# Substitutions in a minibinder against a type 1 glutamine amidotransferase-like domain-containing protein

The target is a type 1 glutamine amidotransferase-like domain-containing protein from Bacillus pseudomycoides.

Target sequence: MKEVKKKIVKLKIKKFPNRKWGILMRKMILYSDQIQEDRKLDYELLRLLNKENPSIAYLRSSSDETGKYFNNVVKYYRDLGISKVEYFDLDKEYDERKVNNIFNYDAIHLSGGNTFRFLNSLRKRNLLHSLKSYVENGGVLIGVSAGSIIVSVKYSPPIICK

Starting binder: MLTKKEYKEIIKNLLENYKETGSDYEVLISLNNPDFVKELEKIVGKDSDDDDDTIDIFLDDEDEVDKFIKKLK

This is the structural model for those sequences.
């Protein structure tokens, strides 16, 4: 029996007809996971970043107390030639000044974990609007598992207080 | 592993978010769900032999977006 292979969905949408693609484009990469290699999607990430050794801000909603998850992510990106990966914590080690620096990175990686907790943390820290602006200005969002769901979430008033 | 429902939600949200943005969109999604792959291939109308790893969804305006959302029902 043939094993099911991953497919990549390439979704491209023009906002304004009769324009060339690629001008002022929102860019997102949504992984199912990064436990197993997804080299086709990895190469698309490298193409979108179009920079040697781009910087990645790794953002977590639950503290990585042992460093287990961050070490795995560092290794994953190092295998792609990316050595500039920094850890940012929305939980026990939260530092507003440090976290606000994520928008200066070439990409922001939204980790896996609990989707509700992650979204609640982003709203509590007023980061959703900034993430939306980051992508509108050419920043690359990387979602993995729950992070992929979070990347797709539309900012909607009002149900969760800021 | 994302479920079929979660993949649908992701794509529908991205399409709805497009309506509220001022920018073109490029999103690459690892699709690890064979039932949803079949659904997307039916919508796109693509016959794949065994060497095409990519499903292209290229939408040129809001009308095409609206039609695609309806097909994801």
């Amino acid at each position: 029996m043939k094993e099911v292979k991953k497919k990549i969905v390439k979704l491209k949408i023009k906002k304004f007809p009769n324009r060339k693609w690629g001008i002022l484009m929102r860019k997102m990469i949504l992984y199912s996971d990064q436990i197993q290699e997804d080299r086709k999607l990895d190469y698309e990430l490298l193409r979108l970043l179009n920079k040697e050794n781009p910087s990645i801000a790794y953002l977590r909603s639950s503290s990585d107390e042992t460093g287990k998850y961050f070490n795995n992510v560092v290794k994953y990106y190092r295998d792609l030639g990316i050595s500039k990966v920094e850890y940012f914590d929305l939980d026990k080690e939260y530092d507003e000044r440090k976290v606000n620096n994520i928008f200066n990175y070439d990409a922001i990686h939204l980790s896996g974990g609990n989707t509700f907790r992650f979204l609640n943390s982003l709203r509590k820290r007023n980061l959703l609007h900034s993430l939306k602006s980051y992508v509108e200005n050419g920043g690359v969002l990387i979602g993995v598992s729950a992070g992929s769901i979070i990347v797709s979430v539309k900012y909607s008033p009002p149900i969760i207080c800021k | 592993m994302l479920t079929k429902k979660e993949y649908k939600e992701i794509i529908k949200n991205l399409l709805e978010n497009y309506k509220e943005t001022g920018s073109d969109y490029e999103v690459l999604i690892s699709l690890n769900n064979p039932d949803f792959v079949k659904e997307l291939e039916k919508i796109v109308g693509k016959d794949s032999d065994d060497d095409d790893d990519t499903i292209d969804i290229f939408l040129d305006d809001e009308d095409e977006v609206d039609k695609f959302i309806k097909k994801l029902k």

All structures and outcomes below were predicted by a computer model, and none was measured in the laboratory.

## Step 1: N13V/E41D

In the binder's first helix, N13 rested against target S152, while E41 in its second helix formed a salt bridge with target K7. With N13V/E41D, the design ranked far worse. V13 still met S152, but the shorter D41 hardly reached K7. The lost bridge may have mattered, though contacts also disappeared along the first helix.

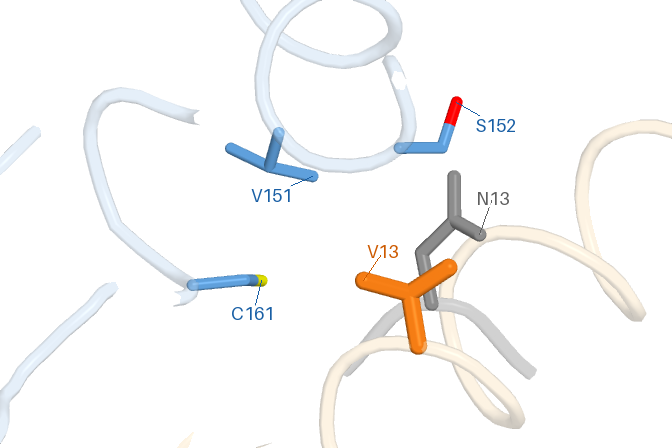
N13V near target S152, with the old side chain in gray, the new one in orange and target residues in blue. Each close-up shows one of several predicted models, with close polar atoms joined by dashes; the text counts only contacts that most of the models share.

## Step 2: E26P/V27N

Both substitutions lay in the binder's first strand. E26 made backbone hydrogen bonds to target R26 and M28 and a salt bridge to R47; V27 lay against target M28 and L30. The modelled interaction got weaker. Proline, which lacks an amide hydrogen, lost those bonds, and polar N27 lost contact with L30. Either could have loosened the strand pairing.

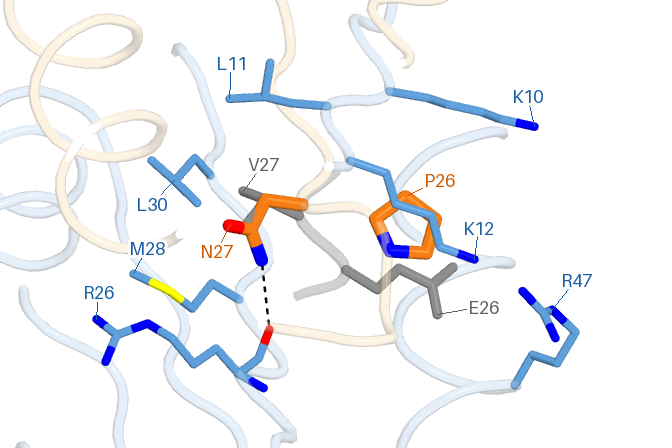
E26P/V27N with target R26, M28, L30 and R47.

## Step 3: Y25E/S30D

On the same strand, Y25 covered target I13, R26 and M28, and S30 hydrogen-bonded to target D38. By the model, this variant was less likely to bind. E25 gained a salt bridge to target R26 but gave up nonpolar packing. D30 paired with target K6 but sat near the negative D33. The new bridges apparently did not offset these costs.

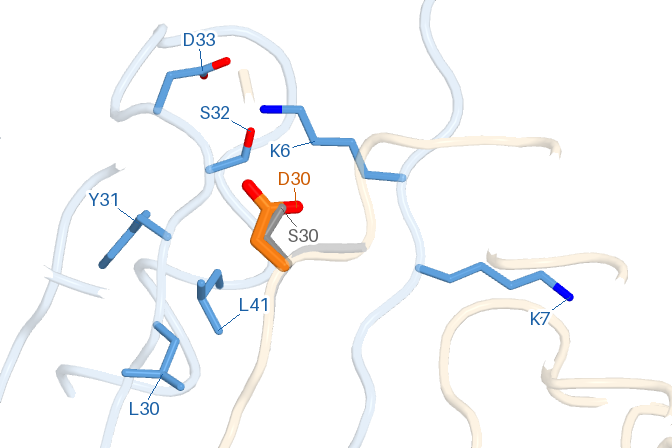
S30D with target K6, Y31, D33 and L41.

## Step 4: D24E

Binder D24, in the loop before that strand, hydrogen-bonded to the backbone of target K15. Lengthening it left the ranking about the same. E24 lost that bond but touched target M25 and kept its backbone pairing with target R26, which may have been enough.

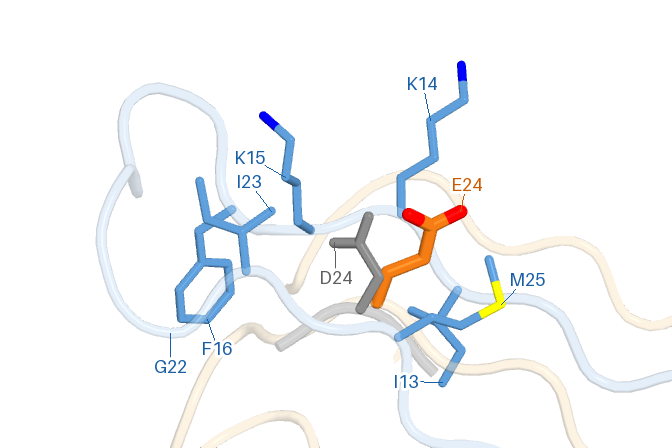
D24E with target K14, K15 and M25.

## Step 5: N17E/E26Y

In the first helix, binder N17 donated a hydrogen bond to the backbone of target S152, while E26 lay between target R47 and the like-charged E44. The modelled interaction was essentially unchanged. E17 formed salt bridges with target R26 and K132, and Y26 exchanged its charge interactions for packing on target L48. Gains and losses may have balanced.

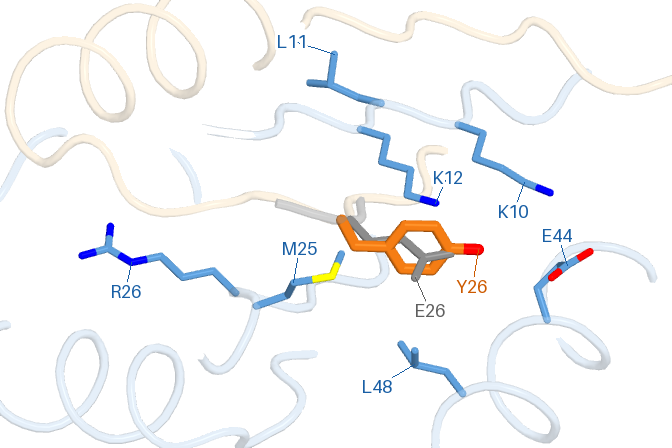
E26Y with target K12, M25, E44 and L48.

## Step 6: Y25R/E26I

This pair replaced the binder's ring beside target R26 and its salt bridge to target R47. The design ranked worse. Backbone pairing survived, but R25 put a positive charge next to target R26, a plausible source of repulsion. I26 touched several target lysines without reaching L48 as tyrosine had.

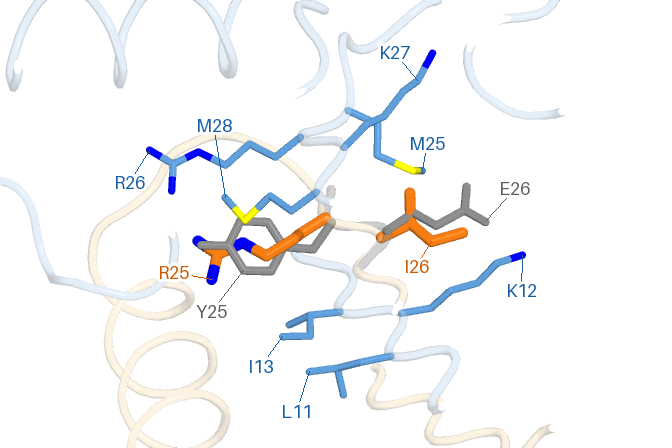
Y25R/E26I with target K12, I13, R26 and K27.

## Step 7: Y25W/E26F

Binder Y25, on target I13, R26 and M28, and E26, paired with target R47, were next replaced by nonpolar aromatics. Predicted binding hardly moved. W25 kept the tyrosine's partners and F26 reached target L48. Together with step 5, this suggested that the R47 salt bridge was replaceable.

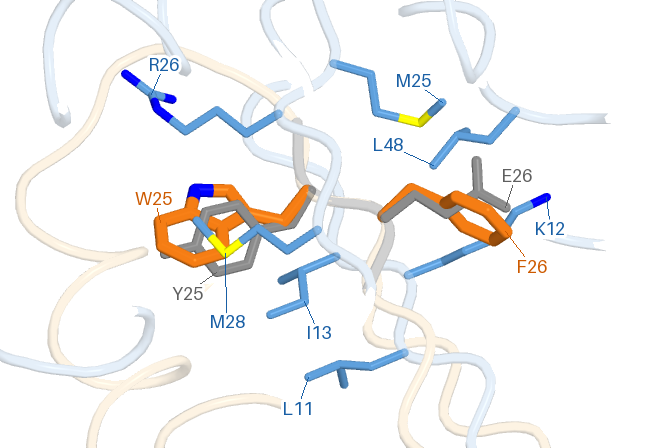
Y25W/E26F with target I13, R26, M28 and L48.

## Step 8: N17Q/L28F

Binder N17 bonded to the backbone of target S152, and L28, in the first strand, sat against target K10, I29 and E44. The variant ranked about level with the working design. Q17 added a bond to the backbone of target V151, and F28 extended to target L41 and L48. Backbone bonds to target K15 disappeared, perhaps cancelling these gains.

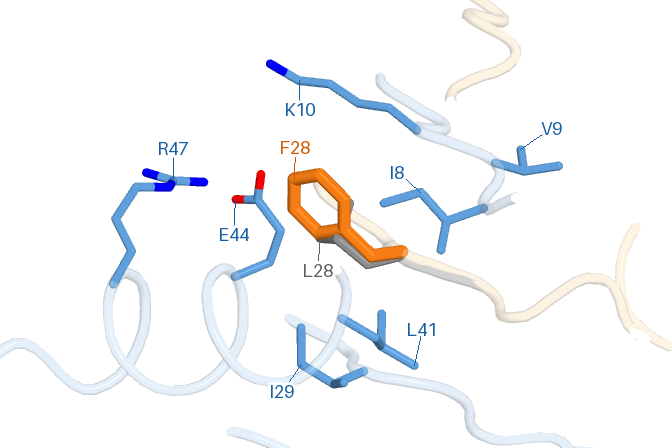
L28F with target K10, I29, L41 and E44.

## Step 9: D53S/T54I

Binder D53, just before the second strand, formed a salt bridge with target K40; T54 only grazed target I8 and K10. The design was about as likely to bind, by the model. S53 kept its backbone pairing with I8, and I54 remained at the fringe. The lost bridge seemed dispensable here.

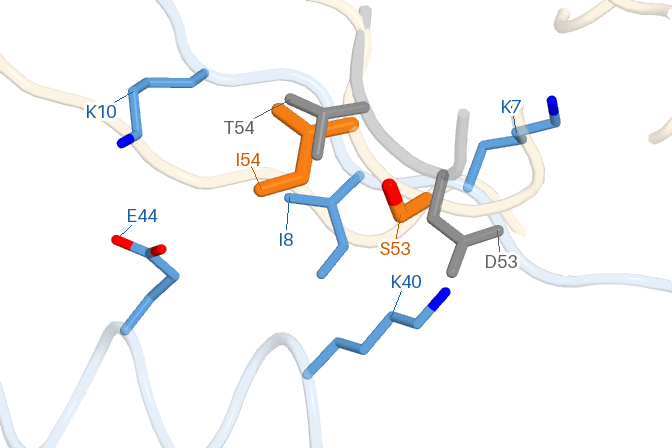
D53S/T54I with target I8, K10 and K40.

## Step 10: L28Y/D50V

Binder L28 contacted target K10, I29 and E44, whereas the loop residue D50 had no persistent partner. The modelled interaction got stronger, and this became the working design. Y28 reached target L48 and hydrogen-bonded to R47, a bond phenylalanine could not supply. V50 stayed clear of the target, making the tyrosine the likelier cause, although it was not tested alone.

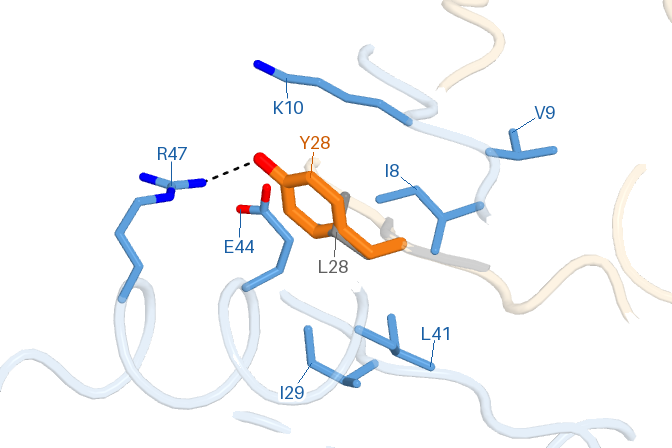
L28Y with target K10, I29, E44 and R47.

## Step 11: E20T/D24Y

At the end of the first helix, binder E20 now only brushed target K154, while D24 bonded to the backbone of target K15. The pair ranked worse. T20 made no lasting contact, and Y24 traded the K15 bond for backbone pairing with target L24. Since D24E had lost that bond harmlessly, the contacts offered no clear explanation.

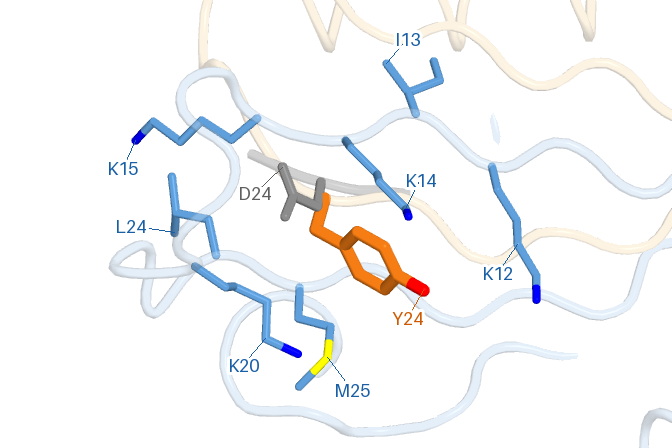
D24Y with target K14, K15, L24 and M25.

## Step 12: Y25M/V37Q

Binder Y25 lay on target I13, R26 and M28 and hydrogen-bonded to R26; V37, in the second helix, touched target K6. By the model, the variant was more likely to bind, and both substitutions were kept. M25 retained packing on I13 and R26 without introducing charge. Q37 hydrogen-bonded to the backbone of target K5 and K7, possibly securing that stretch, though the two effects were not separated.

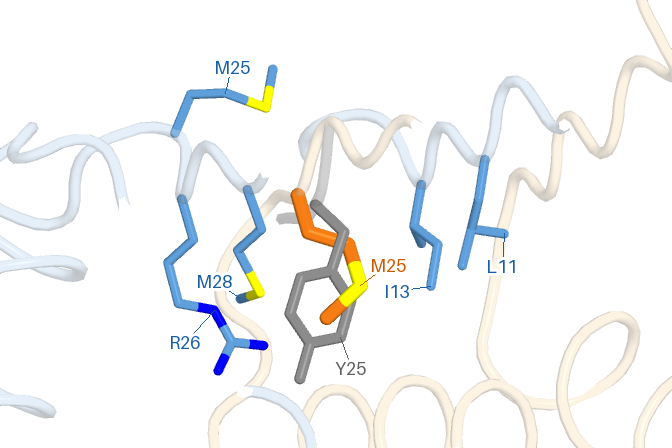
Y25M with target I13, R26 and M28.

## Step 13: E6R

Binder E6, in the first helix, leaned on target I149. Reversing its charge made little difference to the ranking. R6 made the same contact, which probably depended on the hydrocarbon stem that both side chains share.

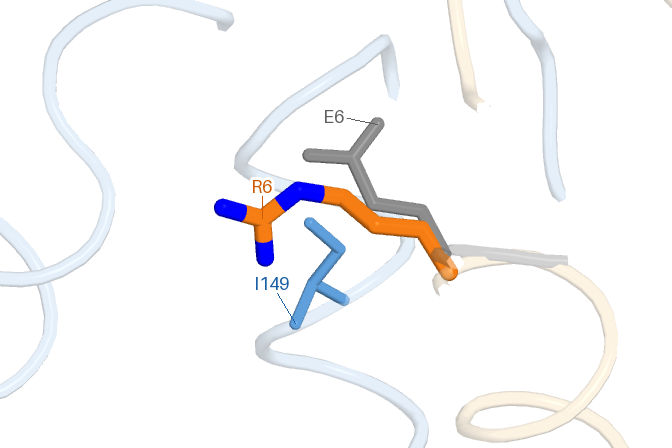
E6R beside target I149.

## Step 14: T54Y

In the binder's second strand, T54 touched only target I8. The substitution ranked better and joined the working design. Y54 kept that contact, lay against target E44 and hydrogen-bonded to it, while binder Y28 also came to rest on I8. Reach and a polar tip, both lacking in isoleucine at step 9, probably explained the gain.

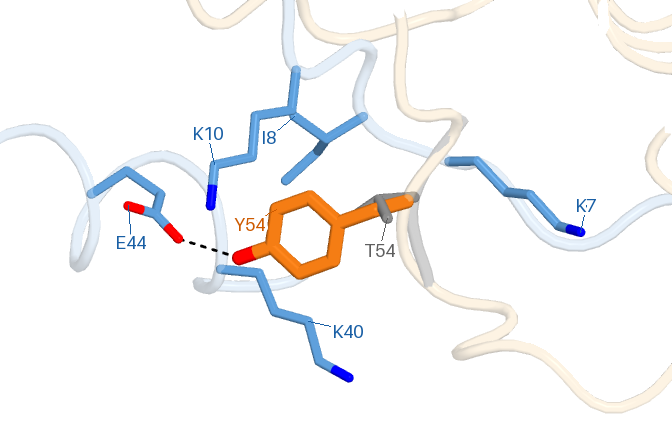
T54Y with target I8, K10 and E44.

## Step 15: L14V/Y28Q

Binder L14, in the first helix, fitted among target L11, M28 and S152, and Y28 spanned target I8 to L48 while bonding to R47. The modelled interaction got much weaker. V14 reached only L11. Q28 gained a hydrogen bond to target E44 but lost I8, R47 and L48. Reduced packing at either site, or both, was the likely cause.

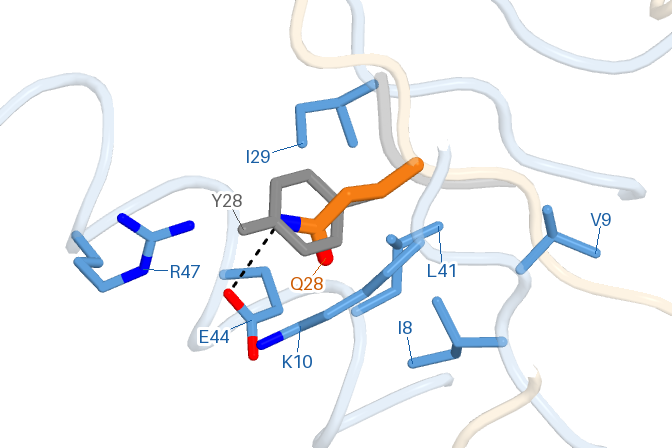
Y28Q with target I8, I29, E44 and R47.

## Step 16: D24E

Binder D24 now had a salt bridge to target R19 as well as its bond to the K15 backbone. Once again, glutamate ranked about the same. E24 lost both interactions but lay along target K14, K15 and M25 with its backbone pairing intact, so neither seemed essential.

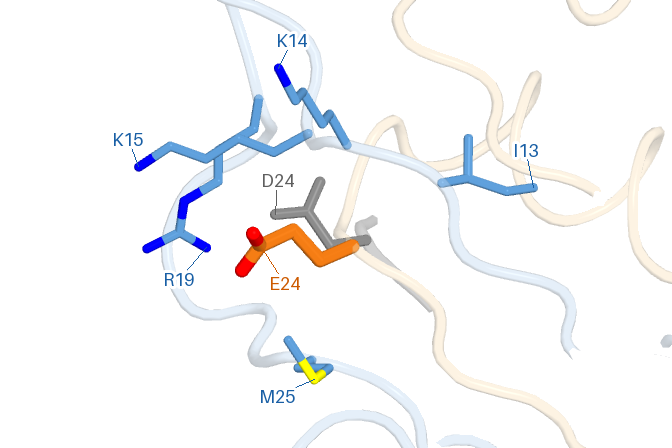
D24E with target K14, K15, R19 and M25.

## Step 17: F58E

Binder F58, on the second strand, rested on target K10 and K12. Predicted binding remained much as before. E58 scarcely touched K12 and formed no salt bridge, suggesting that the ring had contributed little.

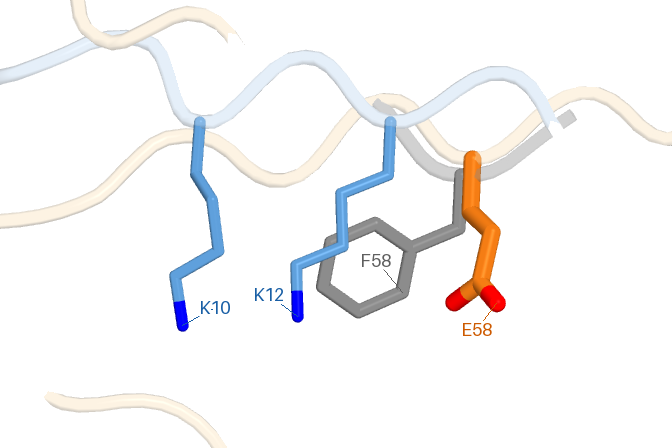
F58E near target K10 and K12.

## Step 18: D56L

On the same strand, binder D56 made only slight contact with target K10. The modelled interaction was neither clearly stronger nor weaker. L56 settled against K10, but contact with a flexible lysine was probably worth little.

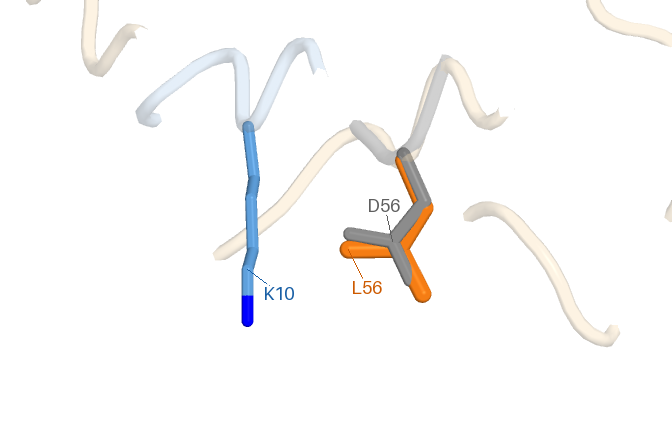
D56L beside target K10.

## Step 19: V27Y

Binder V27 nestled against target M28 and L30, with its backbone paired to target L11. Tyrosine made the design less likely to bind, by the model. Y27 gained contacts with target L11, R26 and K27, including a hydrogen bond to R26, but left L30, as N27 had in step 2. The site seemed to suit a compact nonpolar residue.

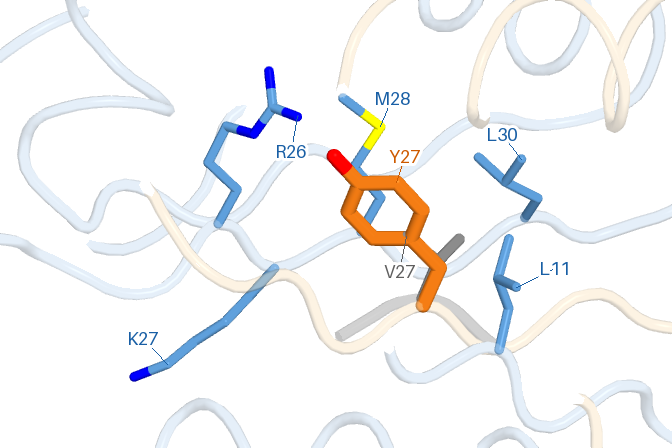
V27Y with target L11, R26, M28 and L30.

## The final design and what the target favored

The best design came from step 14 and carried Y25M/L28Y/V37Q/D50V/T54Y. It ranked far better than the start, with a confidently predicted interface.

Final binder: MLTKKEYKEIIKNLLENYKETGSDMEVYISLNNPDFQKELEKIVGKDSDVDDDYIDIFLDDEDEVDKFIKKLK

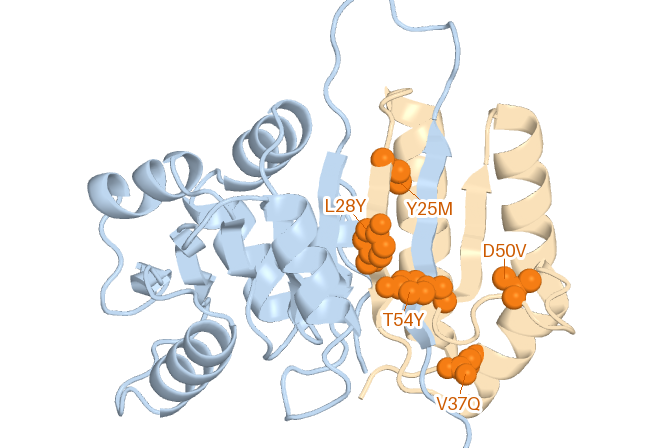
The final complex, with the target in pale blue, the binder in pale orange and changed side chains as orange spheres.

The modelled interface rested on backbone pairing. Binder residues 24–31 ran between target strands K7–I13 and R26–L30, and residues 53–59 paired with the other edge of target I8–K14. The first helix covered target L11, M28 and I149–S152.

The predictions favored tyrosines at binder positions 28 and 54, where rings could pack and hydroxyls could reach target R47 and E44. They also favored a compact nonpolar residue at 27 and, less certainly because these were tested in pairs, leucine at 14, an uncharged hydrophobic residue at 25, glutamine at 37 and glutamate at 41. Positions 6, 56 and 58 tolerated changes of charge, while 26 accepted aromatics.

Tyrosine at 27 was disfavored on its own. Proline at 26, charge at 25 and shorter side chains at 14 or 41 appeared only in pairs that ranked worse, and merit caution. Although the target is rich in lysine, new salt bridges brought no evident gain; the model preferred intact strand pairing, snug packing and well-placed hydrogen bonds.